Side-chain substitutions in a minibinder against an FCP1 homology domain

The starting design is a helical minibinder of 76 residues with no reliably predicted way of sitting on its target, an FCP1 homology domain-containing protein from Gammaproteobacteria. Every structure and outcome here is computed, with nothing measured in a laboratory.

Target sequence: MRPTILALDLEGTLISNAVSQIPRSGLYEFLEYAQGQFDELVMFTTVDEVRFRRIAALLVSEGKVPDWFAQLAYTTWSGRTKDLTYVSPTLGEALLFDDHAAYVHPGQEPLWVEVPLFDSPYLAEDEGLLVAKRRLEERMVSLALESFPTGRHEDAQS

Starting design: MKIDFSKEEVLKLFEEEIKKYPEKFKDHEDVKLKMFEIFEKLGYPKSIELGMFIDKYIDEVYKLWLKYYKEYLKNQ

Folding the sequences together gives this model.
């Protein structure tokens, strides 16, 4: 199954944190890329929706993200982990784009794209989104290959 | 270059507030939020530029808060 939804973390992934709101290097370009690759992008964060909308509005007003970023669907969820069934009832339609392993729901590790943590001192030379984009592309290839199993059922020996 | 404060000026600015009410803060995030608040009162509205400036000094302001908070706890 090819995922059609990318569920985005906010803090430590796209921006520094909800207080300082420093955009990660390459954020604008990454969001444009992701919008072209997925049918839907959704916000999947511990930051409440009102606060997310205010952060997004600031980022839009300063030209750091595309205008549509403030209009992203916001995932309502509860519990200790980011269960992707809050994003889609069909497990496998969504990938989690997140820096924090503790939020990965048990059994959903194959749907997690690990983002390098964006941490202080928040350098302009940060390449974490480039690394994360490469990991996302590799995951999409890997999931596509699982849709075309080679040799297992065509090989009468097993 | 809109925000022209030295490290020493930043620490002095926050020391008076932190020294007076160290118990009003809980953690690193609270100290950072207070820094935004004080700079807003000085005429620097919330912006990405202010966030980047505050980020340069937050750890030192936080250490200063911890010093006064430990002294406060000893005097309880």
């Amino acid at each position: 199954m090819r995922p059609t939804i990318l569920a985005l973390d906010l803090e430590g992934t796209l921006i520094s944190n909800a207080v300082s709101q420093i955009p990660r290097s390459g954020l604008y370009e990454f969001l444009e890329y992701a919008q072209g690759q997925f049918d839907e992008l959704v916000m999947f964060t511990t930051v409440d929706e009102v606060r997310f909308r205010r952060i997004a509005a600031l980022l839009v007003s300063e030209g750091k993200v595309p205008d549509w970023f403030a209009q992203l669907a916001y995932t309502t969820w509860s519990g200790r982990t980011k269960d992707l069934t809050y994003v889609s009832p069909t497990l496998g339609e969504a990938l989690l784009f997140d820096d924090h392993a503790a939020y990965v729901h048990p059994g959903q590790e194959p749907l997690w794209v690990e983002v390098p943590l964006f941490d202080s001192p928040y350098l302009a030379e940060d390449e974490g989104l480039l690394v994360a984009k490469r990991r996302l592309e590799e995951r999409m290839v890997s999931l596509a290959l699982e849709s075309f199993p080679t040799g297992r059922h065509e090989d009468a020996q097993s | 270059m809109k925000i022209d404060f030295s490290k020493e000026e930043v620490l002095k600015l926050f020391e008076e507030e932190i020294k007076k009410y160290p118990e009003k803060f809980k953690d690193h995030e609270d100290v950072k939020l207070k820094m935004f608040e004080i700079f807003e009162k000085l005429g620097y509205p919330k912006s990405i530029e202010l966030g980047m400036f505050i980020d340069k000094y937050i750890d030192e302001v936080y250490k200063l808060w911890l010093k006064y908070y430990k002294e406060y706890l000893k005097n309880q």

Each variant is made from and compared with the reference, the best design so far. Substitutions are always in the binder.

Problem: In what direction, if any, do I to R at position 48 and D to K at position 55 move predicted binding? Both lie in helix 3, with no dependable contacts.

Solution: Downward, so the start remains the reference. The pair adds positive charge, but without a trustworthy pose the cause is unclear.

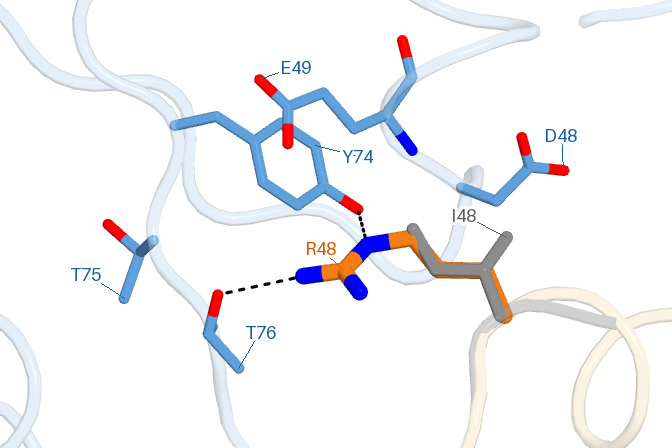
I to R at position 48 near target D48, E49 and Y74, with the old binder laid onto the new pose, the old side chain gray, the new one orange and target residues blue. In every panel, a dashed line is a polar contact in that particular model; the discussion ignores those that don't recur across predictions.

Problem: Do E to K at position 29, F to H at 36 and I to H at 48 weaken the modelled interaction? The first two lie in helix 2, and none has an established partner.

Solution: Yes, they are predicted to weaken it. Losing two hydrophobic side chains may matter, though the placement stays uncertain.

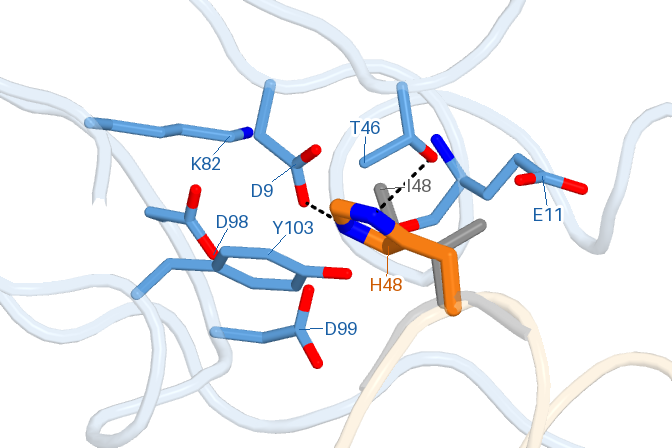
I to H at position 48 near target D9, D98 and D99, with the old binder laid onto the new pose.

Problem: Is E to F at position 29, with S to H at loop position 47, a gain, a loss or neutral? Neither original residue has a known contact.

Solution: A predicted loss. No reliable interface emerges to explain it.

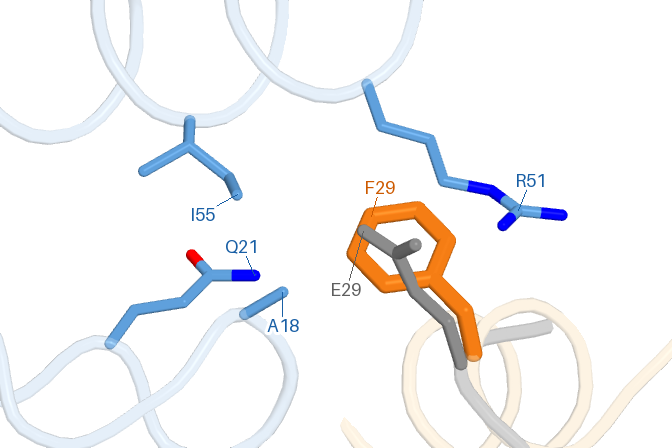
E to F at position 29 near target Q21, R51 and I55, with the old binder laid onto the new pose.

Problem: Which way does predicted binding move with E to L at position 29, S to E at 47 and I to Y at 48, all still without defined partners?

Solution: Downward, and the start is kept. The pose is again unresolved, so the contacts offer no reason.

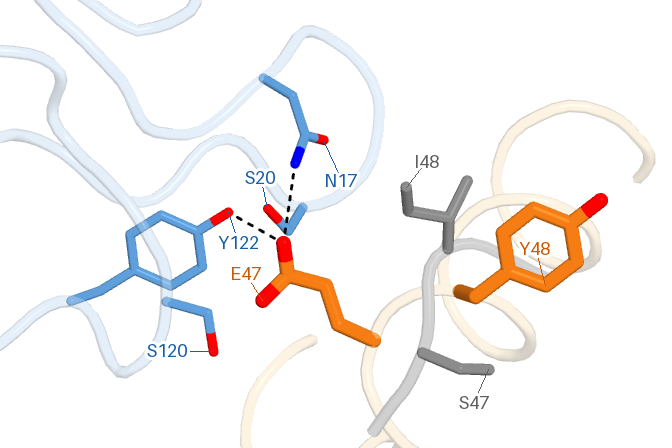
I to Y at position 48 and S to E at 47 near target N17, S20 and Y122, with the old binder laid onto the new pose.

Problem: Does I to M at position 58, a helix 3 site with no assigned contact, weaken the interaction?

Solution: Yes, in the prediction. A flexible side chain replacing a branched one might alter the binder's own packing, but there is no firm pose to judge from.

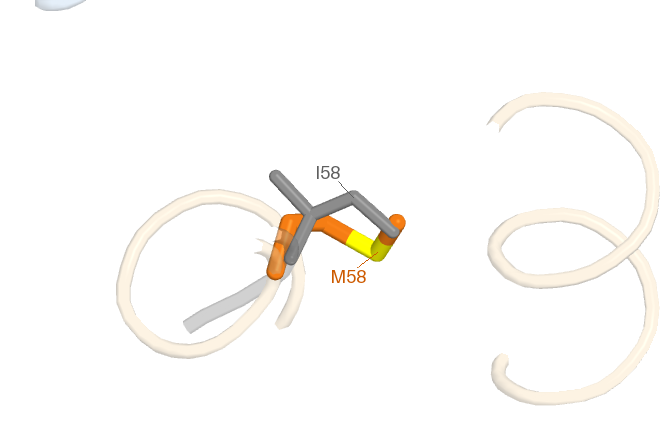
I to M at position 58, with no target residue close enough to draw.

Problem: Is K to E at position 32 in helix 2, with G to A at 51 in helix 3, a gain, a loss or neutral? Neither old residue can be placed against the target.

Solution: A predicted gain, and this becomes the reference. The binder now takes a definite position, with E32 against target V19 and A51 against target S20 and I22, all in one loop. Alanine may steady the helix and add a small nonpolar surface, or the charge reversal may help. Their contributions cannot be separated.

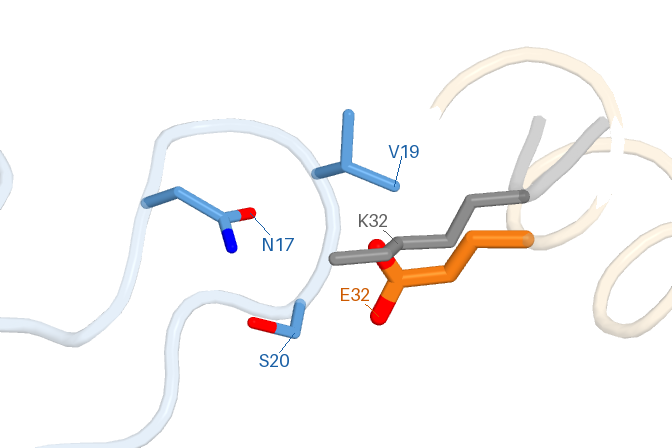
K to E at position 32 beside target N17, V19 and S20.

Problem: Where do E to P at position 32, F to Y at 36 and I to Y at 48 take predicted binding? E32 rests on target V19, and F36 on target V19 and S20. I48 meets target P23, E62 and K64, with a backbone hydrogen bond to E62.

Solution: Sharply downward, and the pose becomes unreliable. Proline lacks the backbone NH that a helix uses, making it a plausible culprit, though the added hydroxyl at 36 could also fit poorly.

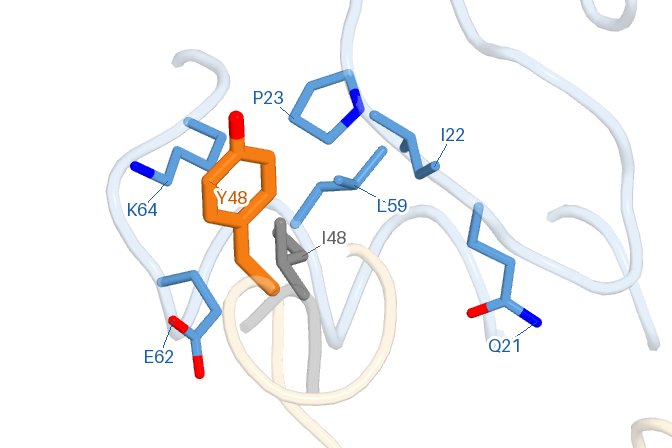
I to Y at position 48 beside target P23, E62 and K64.

Problem: Do E to I at position 29 and D to M at 55 weaken the interaction? E29 touches target V19. D55 hydrogen bonds to target S120 and the backbone of target Y122, and also lies against that tyrosine.

Solution: Yes, predicted binding is much weaker, with no dependable placement. Methionine cannot reproduce the carboxylate's hydrogen bonds, a likely cause, although position 29 may contribute.

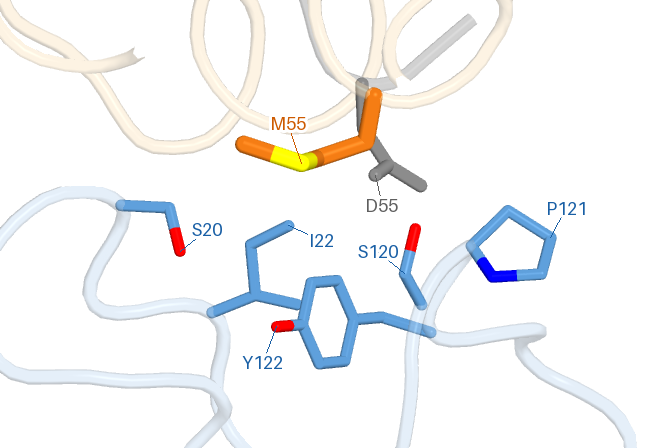
D to M at position 55 beside target S120, P121 and Y122.

Problem: Is H to Y at position 28 a gain, a loss or neutral? This helix 2 histidine makes no consistent contact with the target.

Solution: A large predicted gain, and Y28 is carried forward. The tyrosine makes no consistent contact either, but neighbouring E29 gains a salt bridge to target R51. The benefit seems indirect, perhaps through the larger ring settling helix 2.

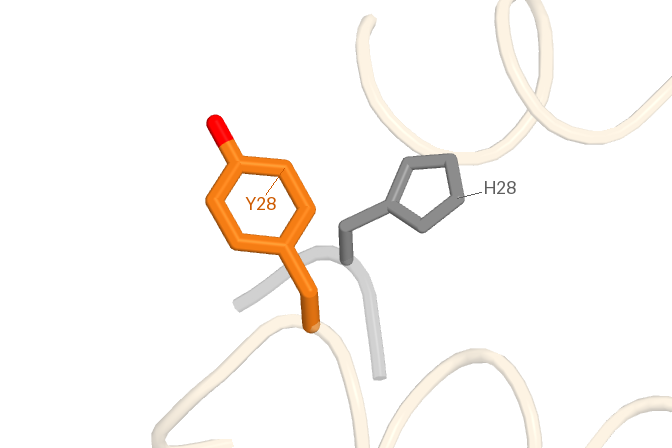
H to Y at position 28, with no target residue near enough to show.

Problem: In what direction do F to D at position 36 and I to V at 58 move predicted binding? F36 covers target V19 and S20, while I58 only grazes target S120.

Solution: Steeply downward. D36 scarcely reaches target V19, and V58 has no lasting contact. Binder E32 also loses a hydrogen bond to target N17, and D55 loses its bond to the target Y122 backbone. A short, charged side chain probably makes a poor cover for valine, loosening the wider interface.

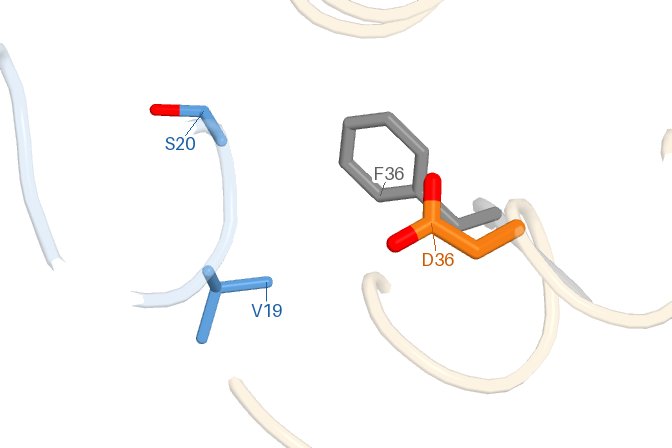
F to D at position 36 beside target V19 and S20.

Problem: Do E to K at position 29 and I to D at 48 weaken the interaction? E29 touches target V19 and pairs with target R51, while I48 sits against target P23, E62 and K64.

Solution: Yes, the modelled interaction weakens greatly and the pose is uncertain. Lysine may repel target R51, and aspartate would trade nonpolar packing for a negative charge near target E62. Either could be responsible.

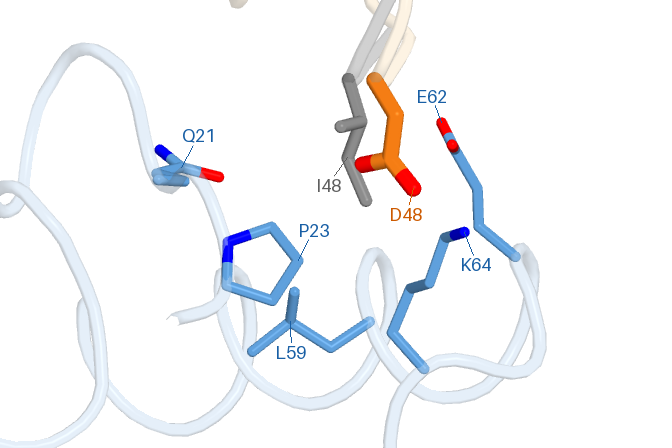
I to D at position 48 near target P23, E62 and K64, with the variant laid onto the reference pose.

Problem: Are I to Y at position 48, A to G at 51 and D to K at 59 together a gain, a loss or neutral? I48 contacts target P23, E62 and K64, and A51 contacts target S20 and I22. D59, further along helix 3, has no regular partner.

Solution: A predicted gain, and all three enter the reference. Y48 lies against target I22, P23 and K64 and keeps the backbone hydrogen bond to E62. G51 just brushes target I22, while K59 leans on target S120 and hydrogen bonds to its backbone. The broad ring and long lysine may outweigh the lost methyl group, but no substitution is isolated. Earlier losses involving Y48 come with different companion substitutions.

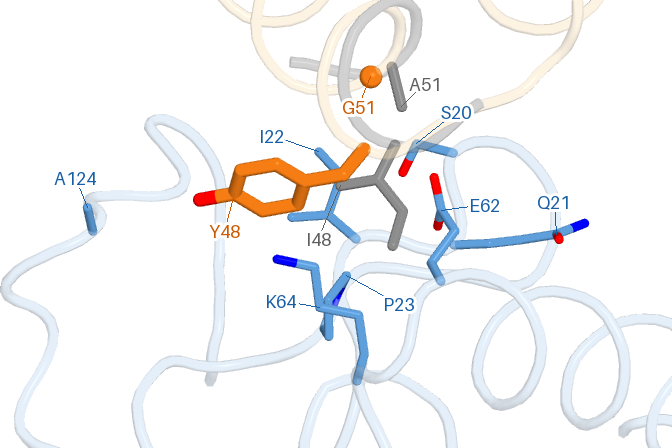
I to Y at position 48 and A to G at 51 beside target I22, P23, E62 and K64.

Problem: Which way do E to L at position 29, F to V at 36 and D to F at 55 send predicted binding? E29 now simply rests on target V19, F36 covers target V19 and S20, and D55 bonds to target S120 and Y122.

Solution: Far downward, leaving no credible pose. Phenylalanine cannot supply the hydrogen bonds at 55, and valine offers less surface at 36, so both helices may lose their hold.

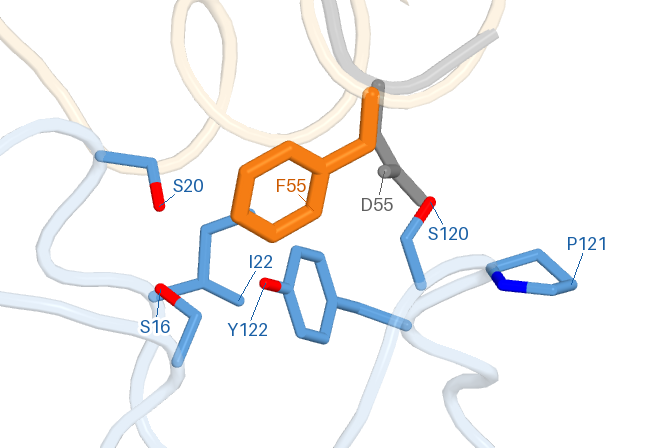
D to F at position 55 near target S120 and Y122, with the variant laid onto the reference pose.

Problem: Do E to Y at position 29 and D to K at 55 weaken the interaction? E29 lies on target V19, and D55 bonds to target S120 and the Y122 backbone.

Solution: Yes, severely in the prediction, and the placement is doubtful. Lysine donates hydrogen bonds where aspartate accepts them, which probably mismatches this target loop. The tyrosine's share is unknown.

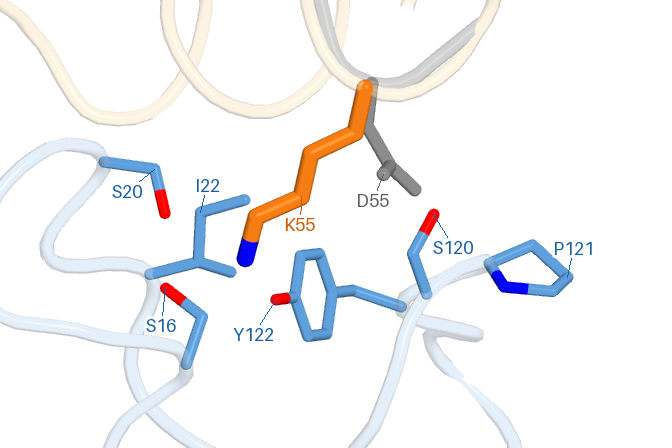
D to K at position 55 near target S120, P121 and Y122, with the variant laid onto the reference pose.

Problem: Are E to M at position 32, L to I at 33 and M to F at 52 a gain, a loss or neutral? E32 hydrogen bonds to target N17 and joins L33 against target V19, while M52 rests on target I22.

Solution: A large predicted loss, with no settled pose. Methionine likely forfeits the bond to N17, while a branch nearer the backbone at 33 and a rigid ring at 52 may fit poorly despite remaining hydrophobic.

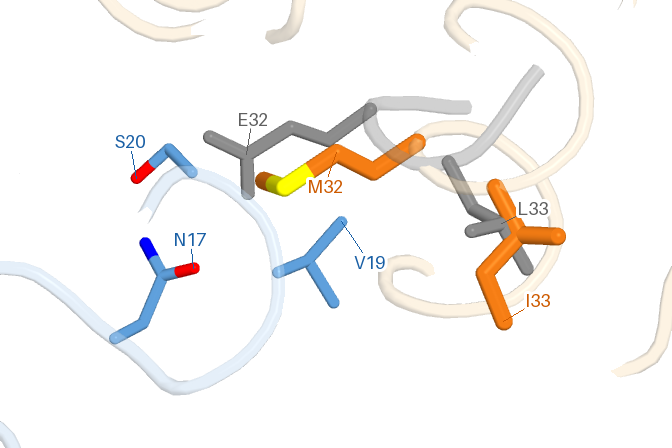
E to M at position 32 and L to I at 33 beside target N17, V19 and S20.

Problem: In what direction do E to N at position 29, G to V at 51 and M to Y at 52 move predicted binding? E29 contacts target V19, G51 skims target I22, and M52 presses against that same isoleucine.

Solution: Strongly downward, so the reference stands. The new contacts cannot be trusted, but two bulkier neighbours may crowd target I22.

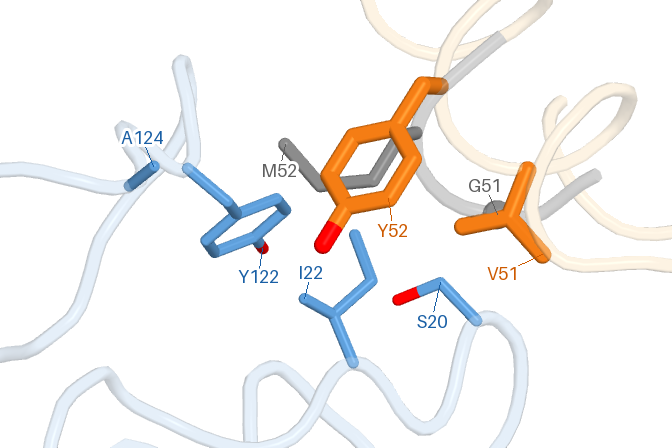
M to Y at position 52 and G to V at 51 beside target S20, I22 and Y122.

The best design overall carries H to Y at position 28, K to E at 32, I to Y at 48 and D to K at 59, with glycine back at 51. It has a confidently modelled interface and is predicted to bind far better than the start.

Final design: MKIDFSKEEVLKLFEEEIKKYPEKFKDYEDVELKMFEIFEKLGYPKSYELGMFIDKYIKEVYKLWLKYYKEYLKNQ

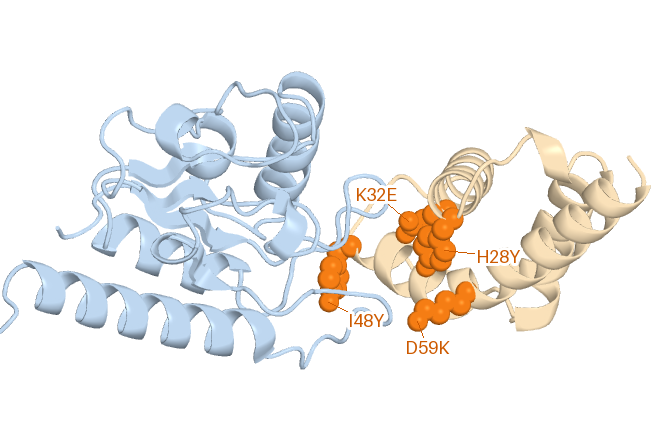
The whole final complex, with the target pale blue, the binder pale orange and side chains that differ from the start as orange spheres.

The predictions favor a binder that covers the target's V19 to P23 loop with well-fitted side chains and adds hydrogen bonds around it. On helix 2, E29, E32, L33 and aromatic F36 gather around target V19, with E32 also bonding to target N17. Tyrosine at 28 appears to help indirectly. In the binder's loop, K46 bonds to the target V19 backbone and lies against target Q21 and L58.

On helix 3, they favor a large side chain with nonpolar surface at 48, a small residue at 51 and flexible methionine at 52 around target I22. Aspartate at 55 and lysine at 59 supply hydrogen bonds to the target's S120 to Y122 loop. Judging from combined substitutions, the predictions disfavor replacing D55, shrinking F36, placing charge at 36 or 48, putting proline at 32, and adding bulk at 51 and 52.